# Fitting a minibinder to a response regulator domain

The target is a response regulatory domain-containing protein from Acidobacteriota. Its binding site spans helices, a short strand and adjoining loops, with hydrophobic side chains lying between an acidic patch and an arginine-rich helix.

Target sequence: MESLNVVLYHNDAGIAHALAANLSQQFPSVTLIHSSEEIRPAITKQNADVLVLDIETSRSGEVERLHQEFPALSIVCTHRLADEELWAEALNQGVSDVCMPWHADDAVRMVLRERARRAIA

The starting binder, a helical protein of 94 residues: MSRREEEEREREREFYERRWYIVRRFALTFAPSDEAKQELAEIFVKLARQKDEMPPEELLEKAKEAAFRFALKQEGISREEFFRELREELAAAQ

Computed backbone of the complex, before any changes:
């Protein structure tokens, strides 16, 4: 099983740094980008398997467009409160999961499991 | 309540909270379509509304059972295999 290529964006730089540190402990290929304009170029350049971004960016309709443009990409959104109603709404937009920032490693690990399950089936 | 007791209570809350989200995520890996994802979302929304009606340990057990029933419906996974895989994910979160 090959490792996941993770691209990470968050509009709050402090949160972005903490997320990158957390994810890099378990995933060797984590690319932190610093503006939303870099999202599409980074997905292509890094051959991204997973995009992690903040919920504010996802609420602009951008997630739906990214999901259509990159059907193989798994999108995980972060929010300080990942309640079930927010989660259900995000799933309807094509998000793979919503998690609190300090649980991002769990969420990305599940993407790997889900991909492995689909590859076998 | 002492500072130590407050810290222990917070760790217990975080313990069950993290496991709740792991169960939810694991169940989601069995949803092959947007329709299945919405079915799962409805299940977890209803469960979350019961959080003040029972201890967090009991609620977590209900979530595990609901996740199994969902996975069984979607893929026909056996109870033994489902819970073996789930235990692996919960142990990794330690």
């Amino acid at each position: 099983m090959e490792s996941l290529n993770v691209v990470l964006y968050h509009n709050d730089a402090g949160i972005a740094h903490a997320l990158a540190a957390n994810l890099s402990q378990q995933f060797p290929s984590v690319t932190l980008i610093h503006s939303s304009e870099e999202i599409r170029p980074a997905i292509t350049k890094q051959n991204a398997d997973v995009l992690v971004l903040d919920i504010e960016t996802s609420r602009s309709g951008e997630v739906e467009r990214l999901h259509q443009e990159f059907p193989a990409l798994s999108i995980v959104c972060t929010h300080r409160l990942a309640d079930e109603e927010l989660w259900a709404e995000a799933l309807n937009q094509g998000v793979s999961d919503v998690c609190m920032p300090w649980h991002a490693d769990d969420a990305v690990r599940m993407v790997l499991r889900e991909r492995a399950r689909r590859a076998i089936a | 309540m002492s500072r130590r007791e407050e810290e222990e209570r917070e760790r217990e809350r975080e313990f069950y909270e993290r496991r709740w989200y792991i169960v939810r995520r694991f169940a989601l890996t069995f949803a092959p379509s947007d329709e299945a994802k919405q079915e799962l979302a409805e299940i977890f929304v209803k469960l979350a509304r019961q959080k003040d009606e029972m201890p967090p340990e009991e609620l977590l057990e209900k979530a595990k059972e609901a996740a199994f029933r969902f996975a069984l419906k979607q893929e026909g996974i056996s109870r033994e295999e489902f819970f073996r895989e789930l235990r692996e994910e919960l142990a990794a979160a330690q």

All structures and binding effects described here come from computation, not measurement. Each round makes its swaps on the parent, the best design so far.

## Round 1: R25F+A41G

Problem: Binder Arg25 forms a salt bridge with target Asp97 and lies against Asp106, Ala107 and Met110. Binder Ala41 rests on target Trp87 and Ala88. Is R25F+A41G enhancing, neutral or detrimental for affinity?

Solution: Detrimental, by prediction, so the parent stays. Phe25 also reaches target Cys99 and His103 but cannot form the salt bridge, while Gly41 only grazes alanine's former partners. Either loss could be responsible, and glycine may also loosen the second helix.

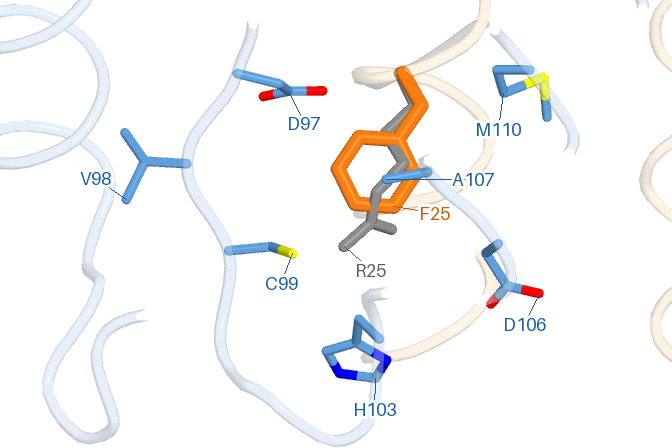
R25F near target Asp97, Asp106 and Met110, with the old side chain gray, the new one orange and target residues blue. These views use one predicted model apiece and draw its polar contacts as dashes; the text counts only contacts that most of the models share.

## Round 2: F26D+A41Y

Problem: Phe26, in the binder's first helix, leans on target Met110 and Arg113, while binder Ala41 faces target Trp87 and Ala88. What is the verdict on F26D+A41Y?

Solution: Strongly detrimental in the prediction, and the pair is dropped. No reliable bound arrangement emerges. Aspartate plausibly suits methionine poorly, and tyrosine may be too large for alanine's space.

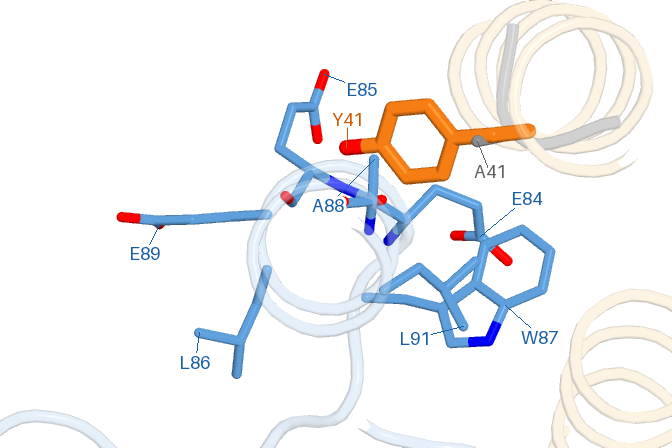
A41Y, overlaid on the parent's pose, near target Trp87, Ala88 and Leu91.

## Round 3: Q38W+A41Y

Problem: In the binder's second helix, Gln38 touches target Asn92, and Ala41 meets target Trp87 and Ala88. True or false: Q38W+A41Y would boost affinity.

Solution: False; predicted affinity falls sharply, and the parent stays. Both new rings reach target Ala88 and Leu91, but binder Leu28 loses target Leu91 and binder Phe44 loses target Trp87. The added bulk seems to wedge existing packing apart.

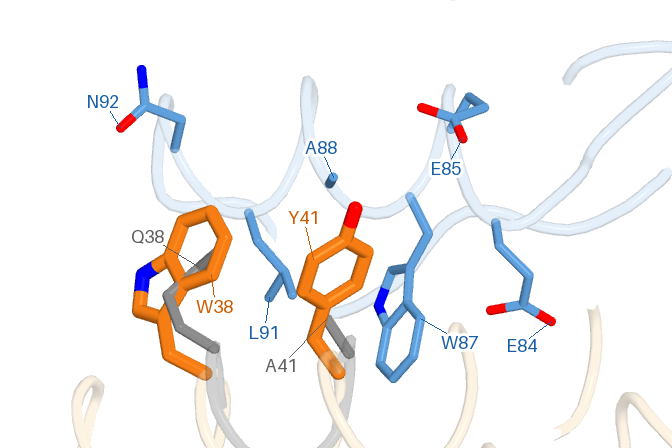
Q38W+A41Y beside target Trp87, Ala88, Leu91 and Asn92.

## Round 4: Y21L+K37N

Problem: Binder Tyr21, in the first helix, sits against target Met100. Binder Lys37, in the second, just brushes target Leu91. True or false: Y21L+K37N would cost some binding.

Solution: True, much of the predicted binding is lost, and neither swap is kept. The variant cannot be placed with confidence. Removing the aromatic ring is the likelier cause, given how little Lys37 touches, but neither swap is tested alone.

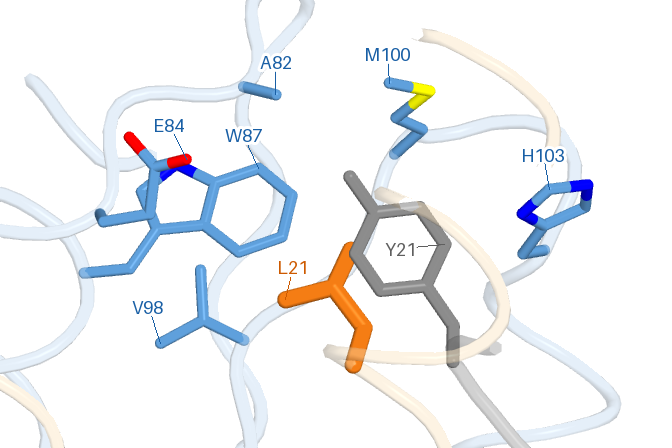
Y21L with target Val98, Met100 and His103.

## Round 5: V45R

Problem: Val45, in the binder's second helix, contacts target Glu84 in the acidic patch. Does the V45R variant retain less affinity than the parent?

Solution: Yes, it is predicted to retain less and is set aside. Arg45 forms a salt bridge with target Glu85, but binder Arg49 loses its own bridge to that residue, and binder Phe44 leaves target Trp87. The swap apparently trades one ion pair for another while disturbing packing.

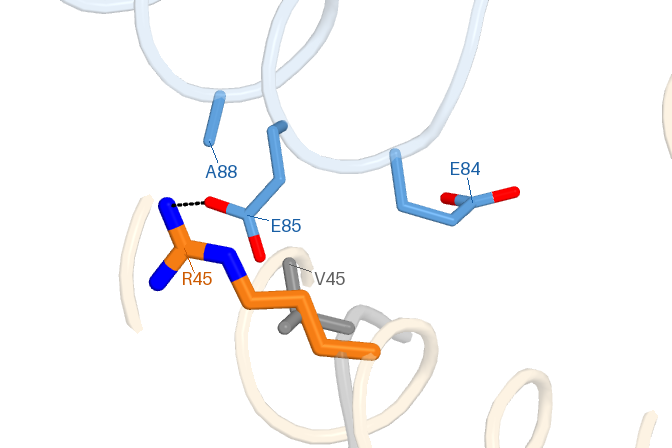
V45R facing target Glu84, Glu85 and Ala88.

## Round 6: Q38R+E85Q

Problem: Binder Gln38 touches target Asn92. The binder's own Glu85, in its fourth helix, pairs with target Arg113 and Arg117. Would ordering Q38R+E85Q give you a better binder?

Solution: No, a worse one is expected, so the parent stays. Arg38 hardly reaches target Asn92, and Gln85 offers a hydrogen bond to target Arg113 in place of the salt bridges. Both changes may contribute.

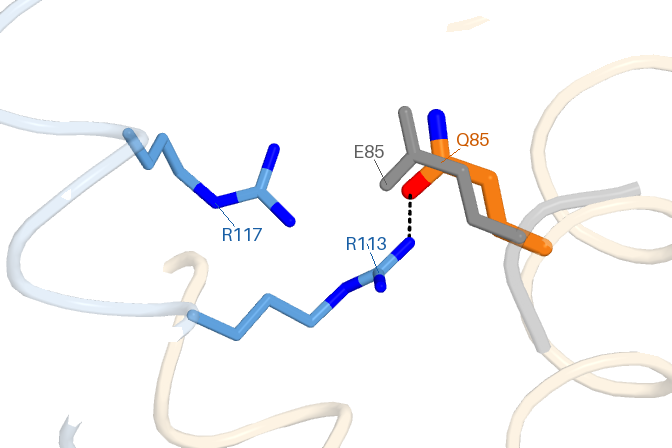
Binder swap E85Q beside target Arg113 and Arg117.

## Round 7: V45I+Q50L

Problem: Binder Val45 rests on target Glu84, while Gln50, further along the same binder helix, has no lasting target contact. How would you classify V45I+Q50L: enhancing, neutral or detrimental?

Solution: Enhancing, as computed, and this variant becomes the parent. Ile45 spans target Glu84 and Glu85, and Leu50 stays off the interface. Binder Gln38 gains a hydrogen bond to target Asn92, though binder Arg49 loses its salt bridge. Isoleucine may fill the space better while keeping valine's branched shape, but leucine could also help by supporting the helix.

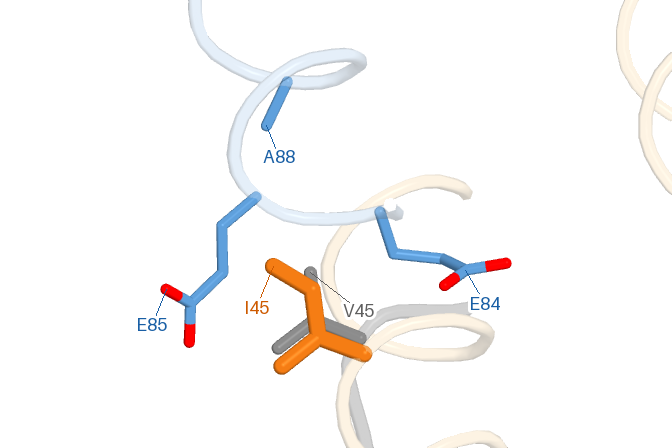
V45I facing target Glu84, Glu85 and Ala88.

## Round 8: A92L

Problem: Ala92, near the end of the binder's fourth helix, makes only glancing contact with target Arg109. What is the verdict on A92L?

Solution: Beneficial, by prediction, and the swap joins the parent. Leu92 settles against target Arg109, probably using the nonpolar stretch of that long side chain. This seems to outweigh the loss of binder Thr29's hydrogen bonding to target Arg117 and binder Glu85's bridge to target Arg113.

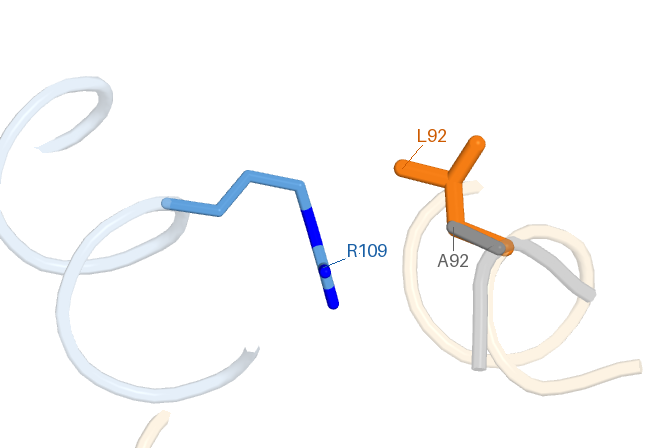
A92L next to target Arg109.

## Round 9: L72E

Problem: Leu72, in the binder's third helix, makes no consistent contact with the target. True or false: L72E would raise affinity.

Solution: False; modelled affinity goes down, and leucine stays. Glu72 does not engage the target either, and the mixed contact changes elsewhere offer no clear explanation. A charge here may unsettle the binder's own fold.

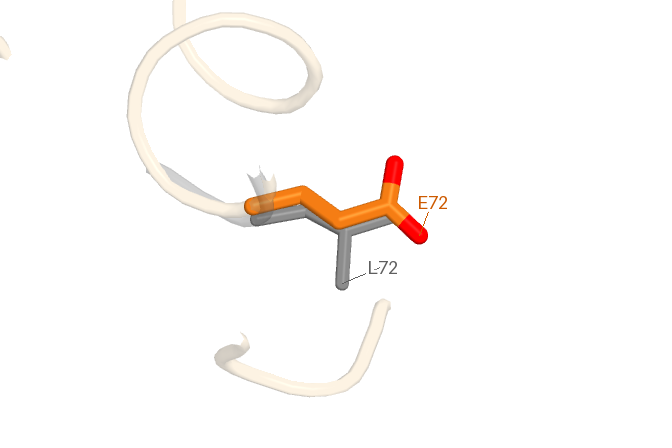
L72E, with no target residue near enough to draw.

## Round 10: R18Y

Problem: Arg18, in the binder's first helix, lies on target His103 and bridges to Asp106, but also sits near the positive charge of target Arg109. True or false: R18Y would sacrifice some binding.

Solution: True, the predicted loss is large, and arginine stays. Tyr18 keeps target His103 and hydrogen-bonds to Asp106, while binder Ile22 slips off that aspartate and binder Leu92 off target Arg109. The salt bridge appears to matter more than relief from repulsion.

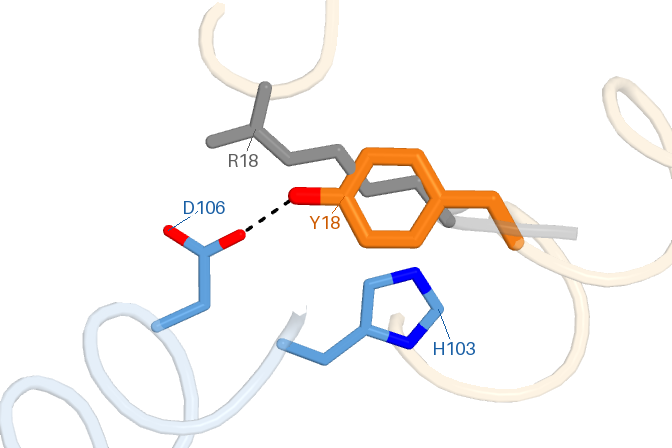
R18Y beside target His103 and Asp106.

## Round 11: L40F+E89L

Problem: Leu40, in the binder's second helix, touches target Trp87. Glu89, in its fourth, pairs with target Arg109 and Arg113 and contacts Met110. Does L40F+E89L retain less affinity than the parent?

Solution: Yes, far less by prediction, and the pair is discarded. Phe40 still meets target Trp87 and Leu89 still meets target Met110, but position 89's salt bridges vanish and binder Leu92 loses target Arg109. Lost charge pairing and crowding by the ring are both plausible causes.

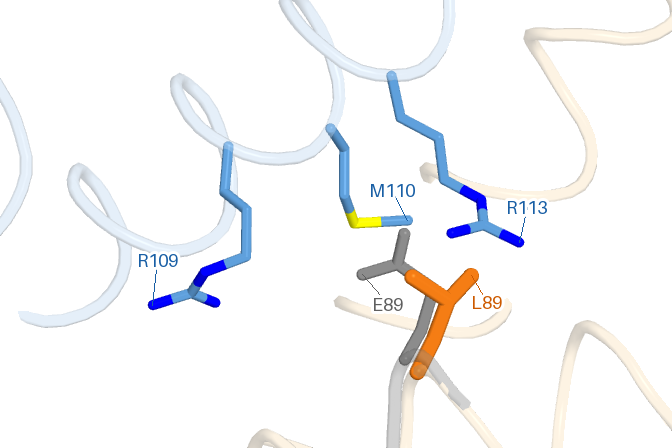
E89L, from the paired swap, with target Arg109, Met110 and Arg113.

## Round 12: E89L

Problem: Binder Glu89, partner of target Arg109, Met110 and Arg113, now changes alone. Would ordering E89L give you a better binder than the parent?

Solution: No, the prediction is a worse binder, so glutamate stays. Leu89 nestles against target Met110 and Arg113, which apparently cannot replace its salt bridges. The drop is smaller than in round 11, suggesting that L40F adds harm there.

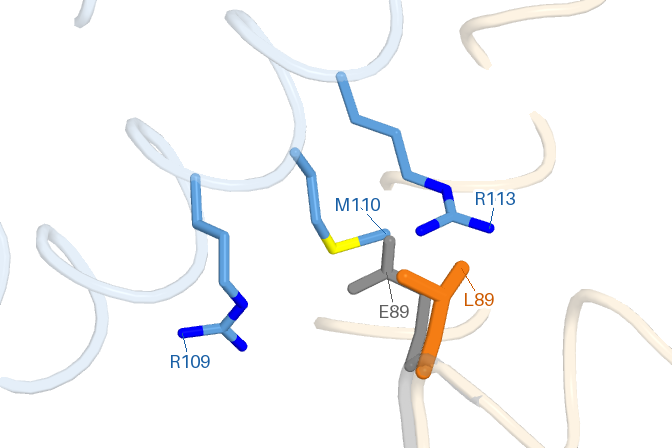
E89L alone, with target Arg109, Met110 and Arg113.

## Round 13: L28E

Problem: Leu28, in the binder's first helix, lies against target Trp87 and Leu91. Is L28E enhancing, neutral or detrimental?

Solution: Severely detrimental, as modelled, and the parent stays. No dependable complex is found. The likely reason is that glutamate would have to shed water to sit on a hydrophobic patch, with no countercharge to repay that cost.

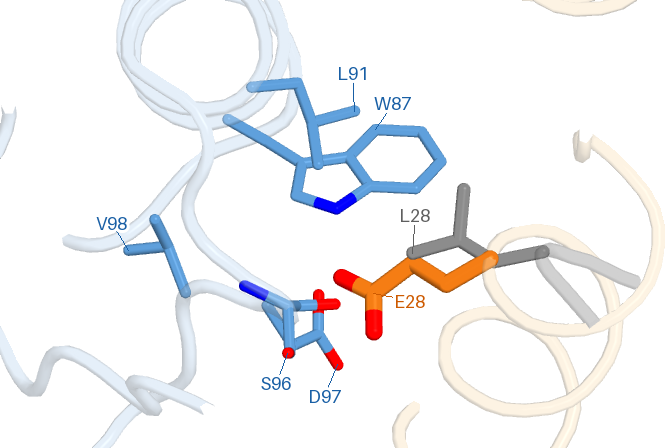
L28E, overlaid on the parent's pose, near target Trp87, Leu91 and Asp97.

## Round 14: A31Q+I45H

Problem: Ala31, in a binder loop, skims target Arg118, and binder Ile45 covers target Glu84 and Glu85. What is the verdict on A31Q+I45H?

Solution: Predicted to be highly detrimental, so neither swap carries forward. The binder's placement is too uncertain for contacts to explain why. Histidine may fit poorly where a branched aliphatic side chain sits well, or glutamine may disturb the loop.

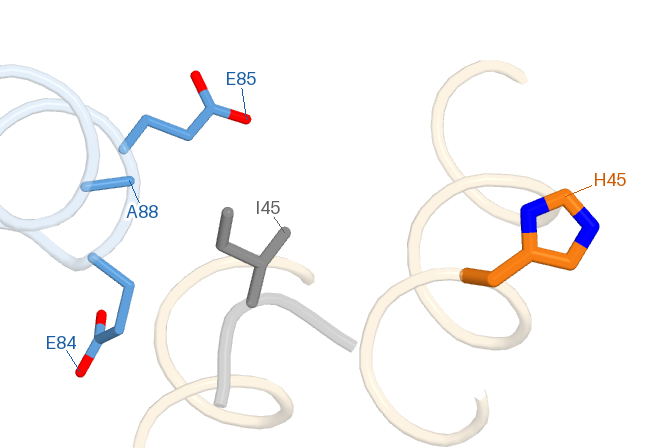
I45H, overlaid on the parent's pose, near target Glu84, Glu85 and Ala88.

## Round 15: F44W+E75Q

Problem: Phe44, in the binder's second helix, contacts target Trp87. Glu75, in its third, bridges to target Arg117. True or false: F44W+E75Q would boost affinity.

Solution: False; computed affinity declines, and the parent stays. Trp44 keeps target Trp87 and adds Glu84, but binder Arg24 stops packing against that glutamate. Gln75 scarcely reaches target Arg117. Either the larger ring or the missing charge could account for the decline.

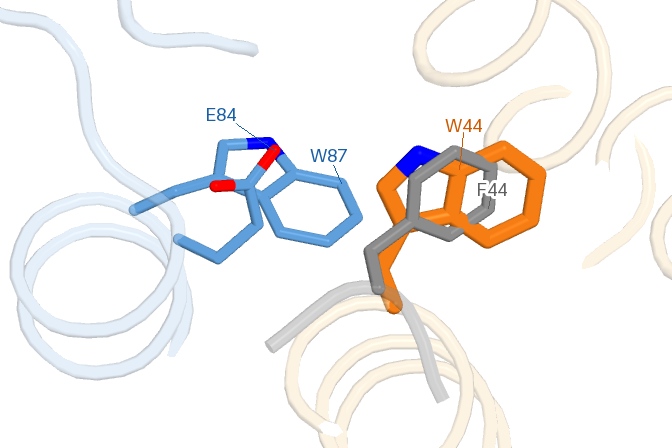
F44W beside target Glu84 and Trp87.

## Round 16: E17D

Problem: Glu17, in the binder's first helix, lightly touches target Met100, Trp102 and His103. True or false: E17D would cost some binding.

Solution: True, binding is predicted to weaken, and glutamate stays. The shorter Asp17 has no sustained target contact. Binder Tyr16 picks up target Leu81, Asp83 and Glu84, while binder Arg25 loses its packing on target Asp97 and its bridge to Glu114, and binder Ile22 leaves target Met110. This pattern suggests an unfavorable shift of the helix.

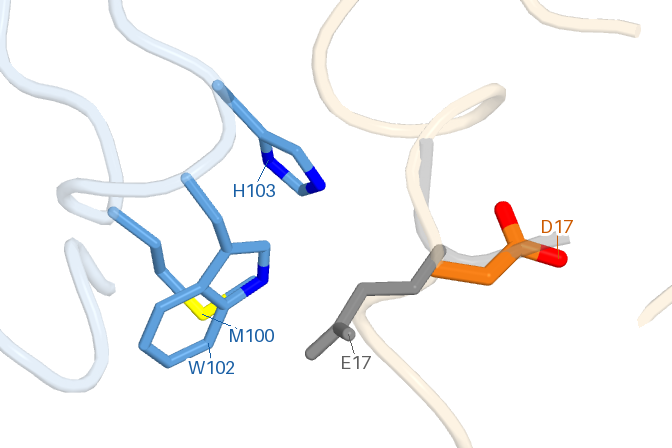
E17D near target Met100, Trp102 and His103.

## The resulting design

The best design is the one from round 8, carrying V45I+Q50L+A92L. It is predicted to bind far better than the start, with a confidently modelled interface.

Final sequence: MSRREEEEREREREFYERRWYIVRRFALTFAPSDEAKQELAEIFIKLARLKDEMPPEELLEKAKEAAFRFALKQEGISREEFFRELREELALAQ

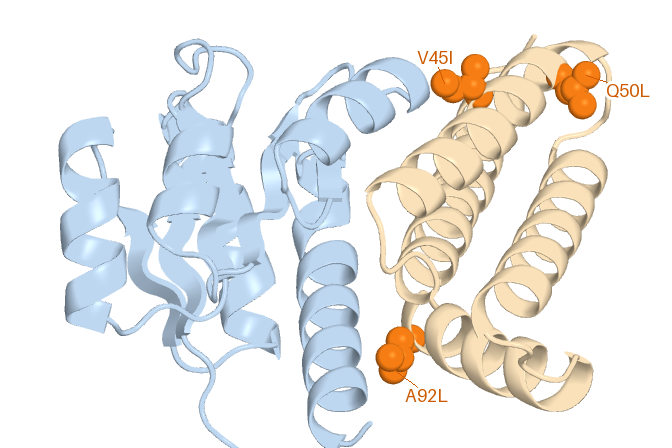
The final complex, with the target pale blue, the binder pale orange and the side chains of V45I+Q50L+A92L as orange spheres.

## What this target wants

The predictions favor close hydrophobic packing around target Trp87, supplied by binder Leu28, Leu40, Ala41 and Phe44. A negative charge at position 28 fares very badly. Variants with larger residues at 40, 41 or 44, or glycine at 41, also lose, although each carries a second swap. Nearby, they favor keeping binder Tyr21, whose ring finally lies across target Asp97, Cys99 and His103.

They also favor complementary charges around this patch: binder Arg18, Arg24 and Arg25 opposite target Asp106, Glu84 and Asp97, and binder Glu75 and Glu89 opposite the target's arginine-rich helix. Single swaps support this most directly at positions 18 and 89.

The predicted gains come with modest aliphatic growth at the edges: leucine at binder position 92, and isoleucine at 45 together with leucine at 50. The computed outcomes argue against crowding the center, trading salt bridges for neutral contacts, or assuming that residues with little target contact, such as binder Glu17 and Leu72, are free to change.